# Nanobody variants against phosphoribosyl-AMP cyclohydrolase

The target was a bacterial phosphoribosyl-AMP cyclohydrolase.

Target sequence: MNNNIKCEEGAVFSPRFDANGLIVAVVSDADTLEVLMVAYMNEQALNQTLKTGIAHYWSRSRNTLWKKGETSGNFQDIEEIRVDCDQDALWLKVKVRGSGPTCHTGRKSCFYRRMDQQKKLFFKS

Starting nanobody, numbered sequentially along the chain: EVQLVESGGGLVKPGGSLRLSCAASGFTYTIYAMAWFRQAPGKEREFVSKILRDGEIDYADSVKGRFTISRDNAKNSLYLQMNSLRAEDTAVYYCARNVISRGIYERIWGQGTLVTVSS

Computed backbone of the complex, before any changes:
């Protein structure tokens, strides 16, 4: 039977984690919809995010739970969570406390450079 | 539809107390967290306190020891007891909930209640 219709049209939240137990999260500003960052969640990070309403991710480099904003105070409060059609990606709309930067470089967004026709990077104006 | 309505705001002198209430109505939903936020004139809305589904409680540093969050699940209500009030506590206070309602995980907000702390 057509499992894609059940996944794509149904009301059941059934996130699909990859072979490493991870799902990608696209994170945007809830007011402007500007993409702020992309990160990964395992099941623990997703459950903590739902439980607390504060974004938690899985740090692949440190192999540990990552509560975004814990050091800076710039926590990401969840305003809405959407899923993509086959539920293998999440879209987090967040409000960053203190209006602080999301990126460790001090920028609002980690997506601060554009690629040109010669595959060179230049800063977004 | 889930609706949140705050009450209990008003004018109080420094050192005084107020108790805010937040009543919720609506049909089937799962509540993950309940919270209070506040917004002073010209400032961004800031976190005050939260209580999670399992009862875990957190406070902003600026209100610890003075404010107490509580809930009554039978009445579907959230409370904020505010003691030792200071002028800097003047703000519109909002209740909020993170819920799943009709298949959507979202934060819903009340309309706010004004608290003025003035001598």

All structures and binding outcomes here were predicted by computer, not measured.

## CDR2 and CDR3 at the target's helix and strand

The first candidate carried the swap D54Q in CDR2, where the aspartate had formed a salt bridge with target K51. This variant was predicted to bind worse, so the starting design remained the template, the best design so far and the basis for the next candidate. Its position on the target was uncertain, but a neutral amide probably could not replace the attraction between carboxylate and lysine.

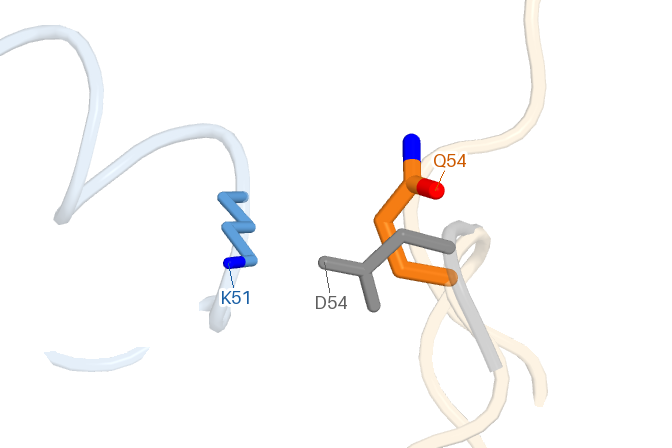
D54Q beside target K51, with the old side chain in gray, the new one in orange and target residues in blue. Here and below, any dashes link polar atoms that lie close in one sampled model; a bond that most other predictions lack is treated as absent in the text.

K50W/R107E changed a CDR2 lysine that had grazed target T52 and I54, and a CDR3 arginine that had lain against target D77 and E79, forming a salt bridge to the first and a backbone hydrogen bond to the second. Introducing the pair brought a steep decline in predicted binding. No reliable placement emerged. A glutamate beside two acids may have been repelled, though the bulky tryptophan could also have contributed.

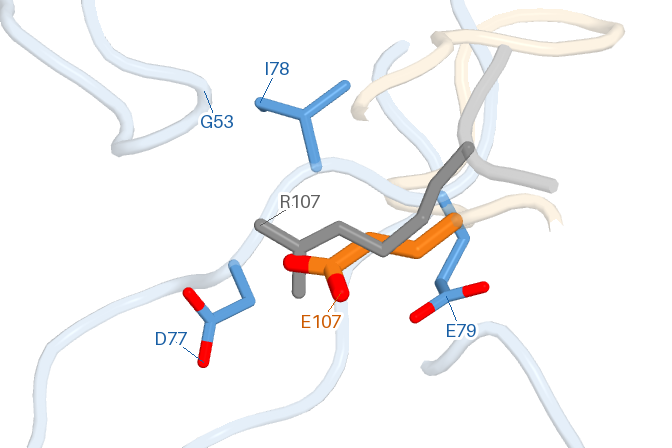
R107E overlaid on the template's pose, near target D77, I78 and E79.

N98I replaced a CDR3 asparagine that had hydrogen-bonded to the backbone of target I78. For binding to the target, the swap was computed to be strongly unfavorable. New contacts could not be assigned, but an isoleucine side chain cannot make that bond, and its loss was the likely cause.

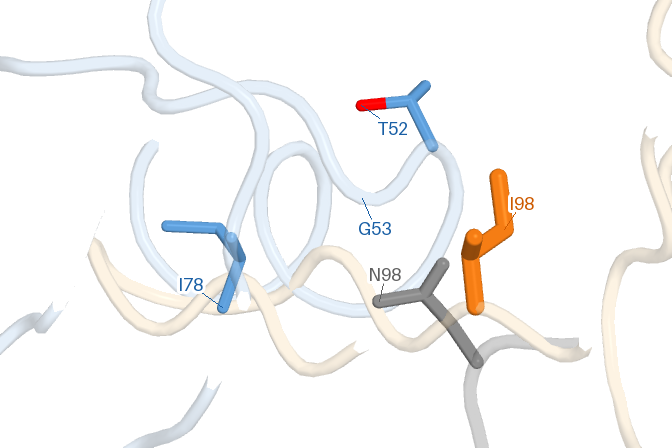
N98I overlaid on the template's pose, near target T52, G53 and I78.

In L52R/Y105A, the original CDR2 leucine had rested on target K51 and T52. The CDR3 tyrosine had nestled against target L50, I78 and I81, hydrogen-bonding to the L50 backbone and pairing its own backbone with that of I81. After these swaps, the binder was expected to hold far more loosely, and it had no dependable pose. Alanine probably left a hydrophobic patch uncovered, while arginine may have been repelled by target K51; the effects could not be separated.

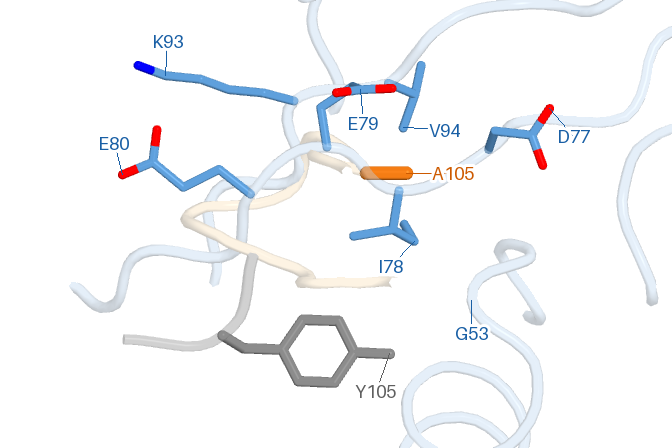
Y105A overlaid on the template's pose, near target I78, E79 and E80.

L52F changed only the leucine that had lain on target K51 and T52. Against the template, the predicted advantage went to the template by a wide margin. The variant could not be placed with confidence. Since phenylalanine is also hydrophobic, the loss suggested that size or shape mattered against this helix.

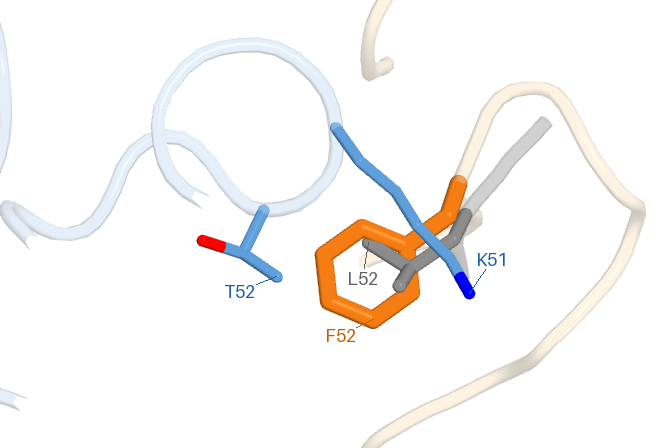
L52F beside target K51 and T52.

A33Q/L52W altered the same leucine along with a CDR1 alanine that had only brushed target K51 and T52. For this variant, the modelled interface was much weaker, with no trustworthy geometry. A poor fit for tryptophan would have echoed L52F, although the glutamine's share was unknown.

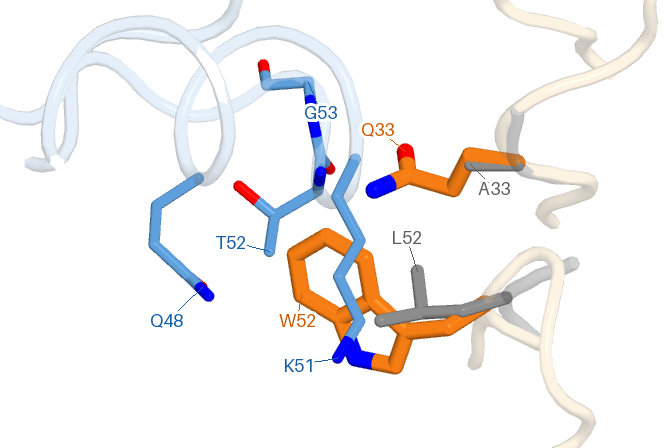
A33Q/L52W overlaid on the template's pose, near target K51, T52 and G53.

L52E/Y105W put an acid in place of the leucine on target K51 and T52, and enlarged the ring that had covered target L50, I78 and I81. Making both swaps produced a large drop in predicted binding and left the pose unresolved. Glutamate may have sacrificed nonpolar contact despite the nearby lysine, and tryptophan may have fitted the tyrosine's site badly.

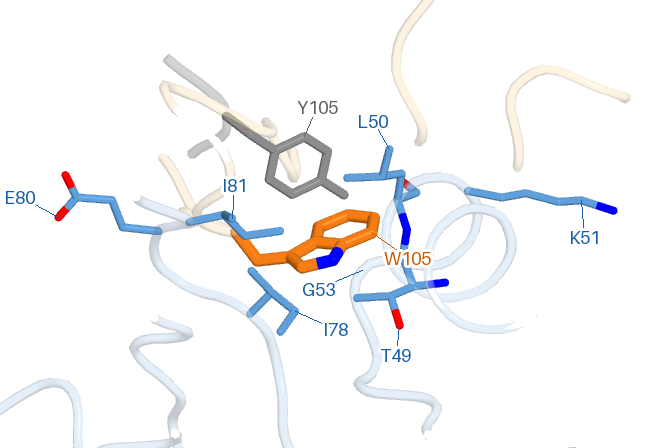
Y105W overlaid on the template's pose, near target L50, I78 and I81.

Y105I alone removed the ring that had met target L50, I78 and I81, together with the hydroxyl that had reached the L50 backbone. The prediction for this swap was sharply unfavorable. Although no clear pose was available, a hydrophobic side chain alone seemed insufficient: isoleucine lacks tyrosine's reach, flat face and polar tip.

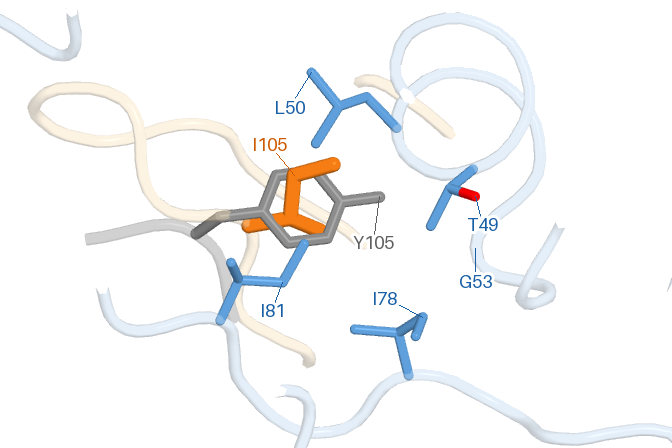
Y105I overlaid on the template's pose, near target L50, I78 and I81.

## CDR1 at L50 and K51, and CDR3 at D77

Y32T/R107V shortened a CDR1 tyrosine that had leaned on target L50 and K51, and removed the arginine that had paired with target D77 and lain along E79. After this change, the binder was predicted to attach much more loosely. Its contacts were undetermined, and either the missing ring or the missing salt bridge could have been responsible.

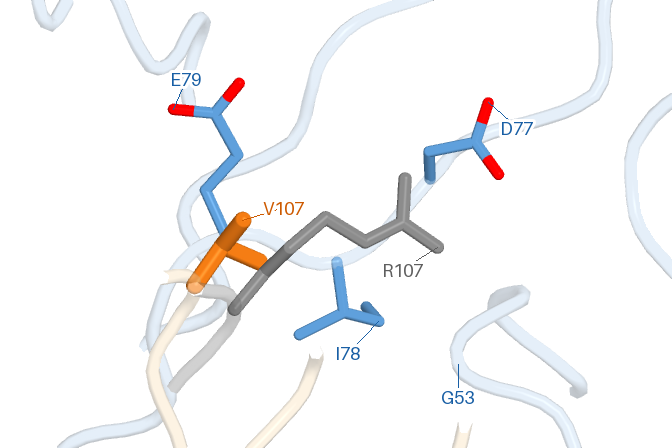
R107V beside target D77, I78 and E79.

Y32S by itself took the ring away from target L50 and K51. In computed binding, the comparison heavily favored the template. The variant lacked a convincing placement, but serine keeps a hydroxyl, so the loss pointed to the reach and surface of the ring.

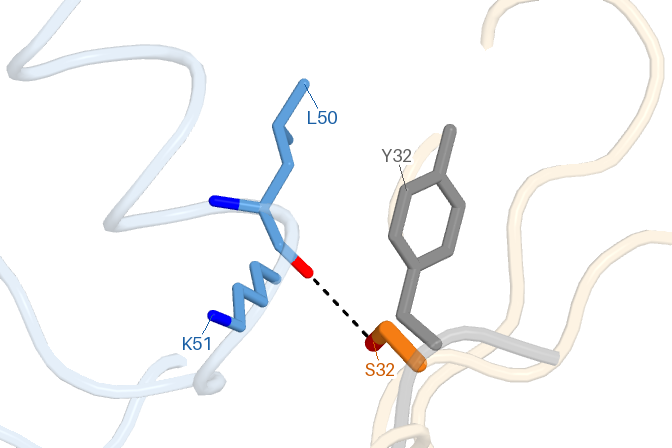
Y32S beside target L50 and K51.

Y32W put a larger aromatic at the same contact with target L50 and K51. This variant was predicted to bind far worse, again without a settled pose. Taken with Y32S, it suggested that the site suited tyrosine's particular dimensions.

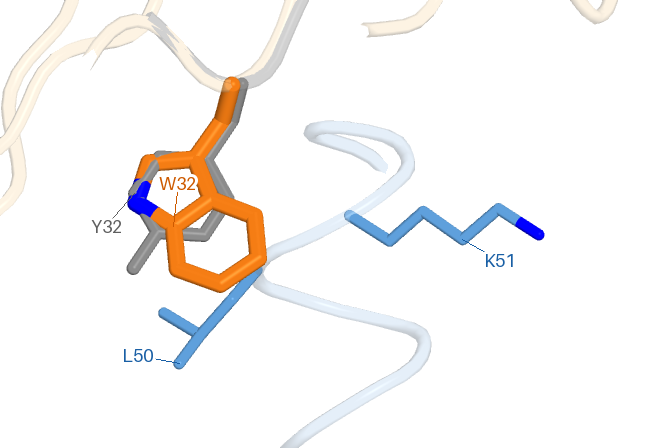
Y32W beside target L50 and K51.

## CDR3 along the acidic strand

I100L/E106R changed two CDR3 residues. The isoleucine had made no consistent contact with the target, and the glutamate had skimmed target E79 and E80. Introducing the pair gave an improvement in predicted binding, and this candidate became the template.

Binder L100 still had no regular partner and R106 touched the two acids only lightly, while R107 lost its close packing on target D77 but kept the salt bridge. Exchanging a negative charge for a positive one beside E79 and E80 plausibly turned repulsion into attraction, which can act without tight contact. Neither swap was tested alone, so the gain belonged to the pair.

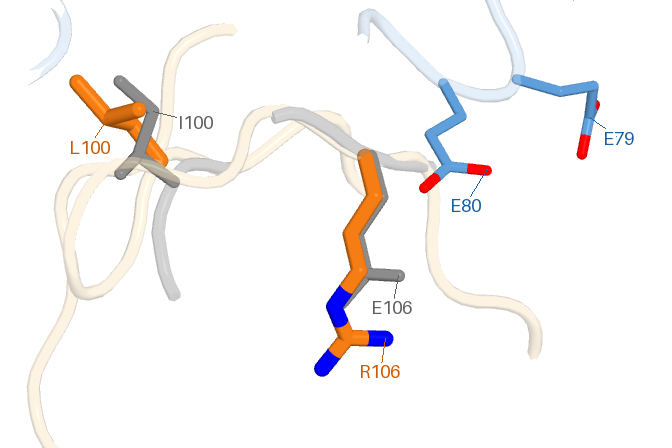
I100L/E106R with target E79 and E80.

## Loop contacts around the helix from L50 to T52

A33Y/D54E enlarged the alanine at the fringe of target K51 and T52 and lengthened the acid that had paired with K51. The combination was computed to be highly unfavorable relative to the new template.

Binder Y33 lay against target T52 and G53, K50 gained a hydrogen bond to the T52 backbone, and R106 settled onto target E80. A like-charge approach between binder R45 and target K95 also disappeared. However, E54 no longer held the target, R107 lost its salt bridge to target D77, and framework W109 lost its hydrogen bond to target E79. Those losses probably outweighed the gains, though either swap could have caused them.

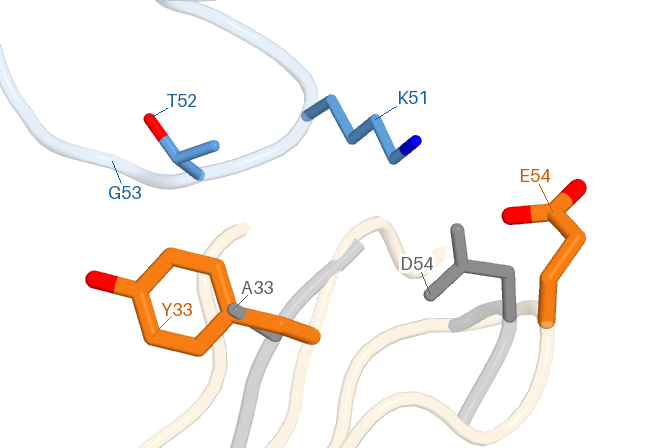
A33Y/D54E beside target K51, T52 and G53.

R102P/Y105I replaced a CDR3 arginine in glancing contact with target A11, and the tyrosine seated on target L50, I78 and I81. After these swaps, the binder was expected to bind far less tightly and could not be positioned reliably. Y105I had been costly on the earlier template and may have sufficed here, leaving the proline's effect unknown.

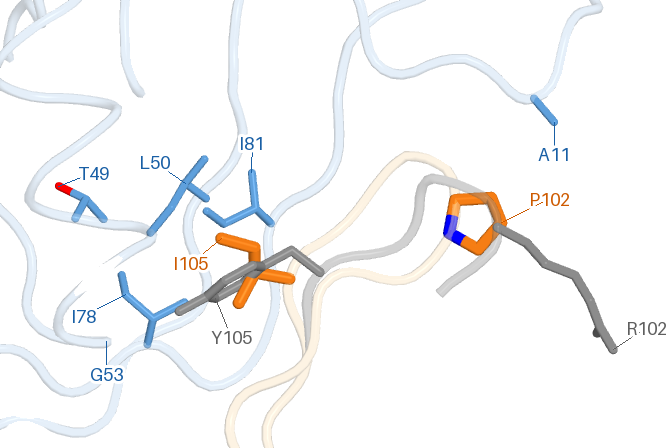
R102P/Y105I overlaid on the template's pose, near target A11, L50, I78 and I81.

A33L extended the CDR1 alanine that had scarcely reached target K51 and T52. Against the template, the predicted advantage went to the variant, which became the new template with I100L/E106R retained.

Binder L33 now rested on target T52, K50 hydrogen-bonded to the T52 backbone, and R106 pressed against target E80. Leucine likely filled space that alanine had left open. The same K50 and R106 contacts had appeared with A33Y/D54E, but here they came with the salt bridges to target K51 and D77 intact.

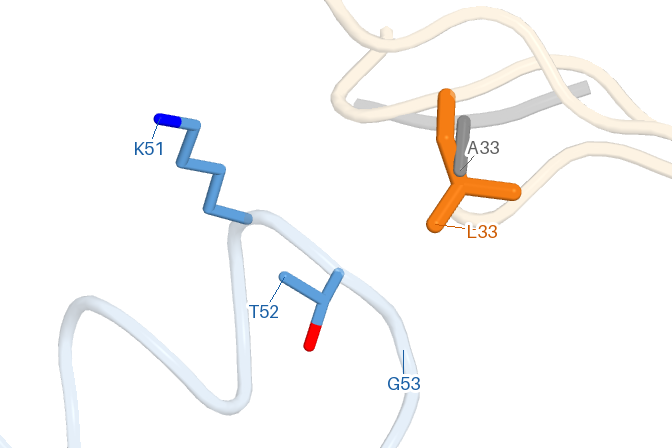
A33L beside target K51, T52 and G53.

Y32R/Y105F exchanged the CDR1 ring lying on target L50 for a charged side chain, and removed the hydroxyl that had linked binder Y105 to the L50 backbone. For this variant, predicted binding was much worse, and no firm pose emerged. Losing the hydrogen bond may have mattered, but other swaps at position 32 had been costly alone, so the hydroxyl's own worth remained open.

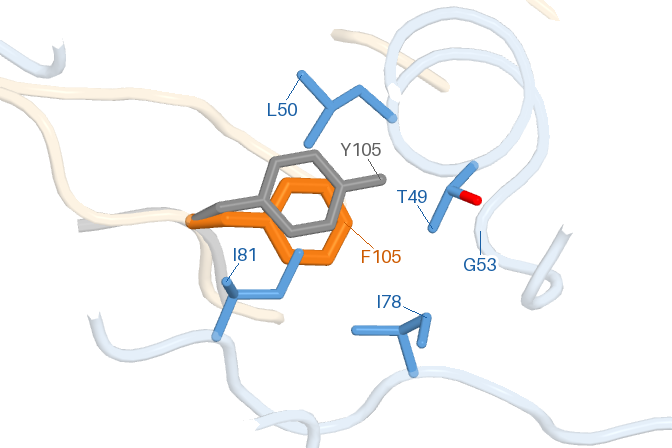
Y105F beside target L50, I78 and I81.

## The whole interface

The best design carried A33L/I100L/E106R. It was predicted to bind far better than the start, with moderate confidence in its modelled interface.

Final sequence: EVQLVESGGGLVKPGGSLRLSCAASGFTYTIYLMAWFRQAPGKEREFVSKILRDGEIDYADSVKGRFTISRDNAKNSLYLQMNSLRAEDTAVYYCARNVLSRGIYRRIWGQGTLVTVSS

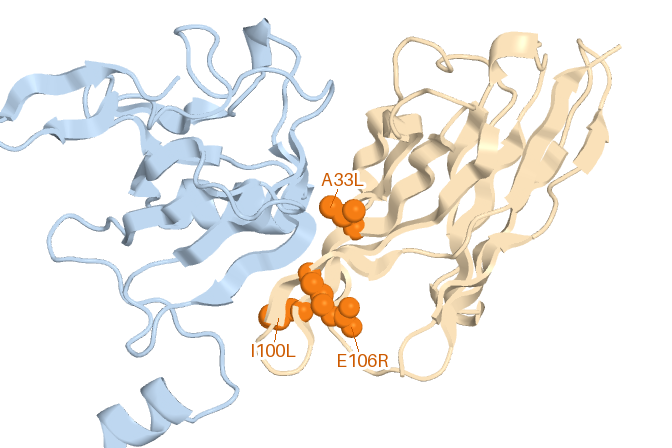
The final complex, with the target in pale blue, the binder in pale orange and side chains that differ from the start as orange spheres.

At the target's helix, the predictions favored closely fitted binder side chains: tyrosine at 32 and leucines at 33 and 52, with D54 and E56 pairing with target K51 and binder K50 reaching the T52 backbone. Along the strand, they favored asparagine at 98 for the I78 backbone, tyrosine at 105 spanning helix and strand, and arginines at 106 and 107 facing target D77, E79 and E80, although those two positions changed only in paired swaps. Binder E44, F47, G103 and W109 added contacts to target S99, R97, A11 and E79, respectively, but were never varied.

The predictions argued against aromatics at 52, replacing either tyrosine, and giving up the polar contacts at 54 and 98. More tentatively, they disfavored acidic side chains opposite the target's acidic strand.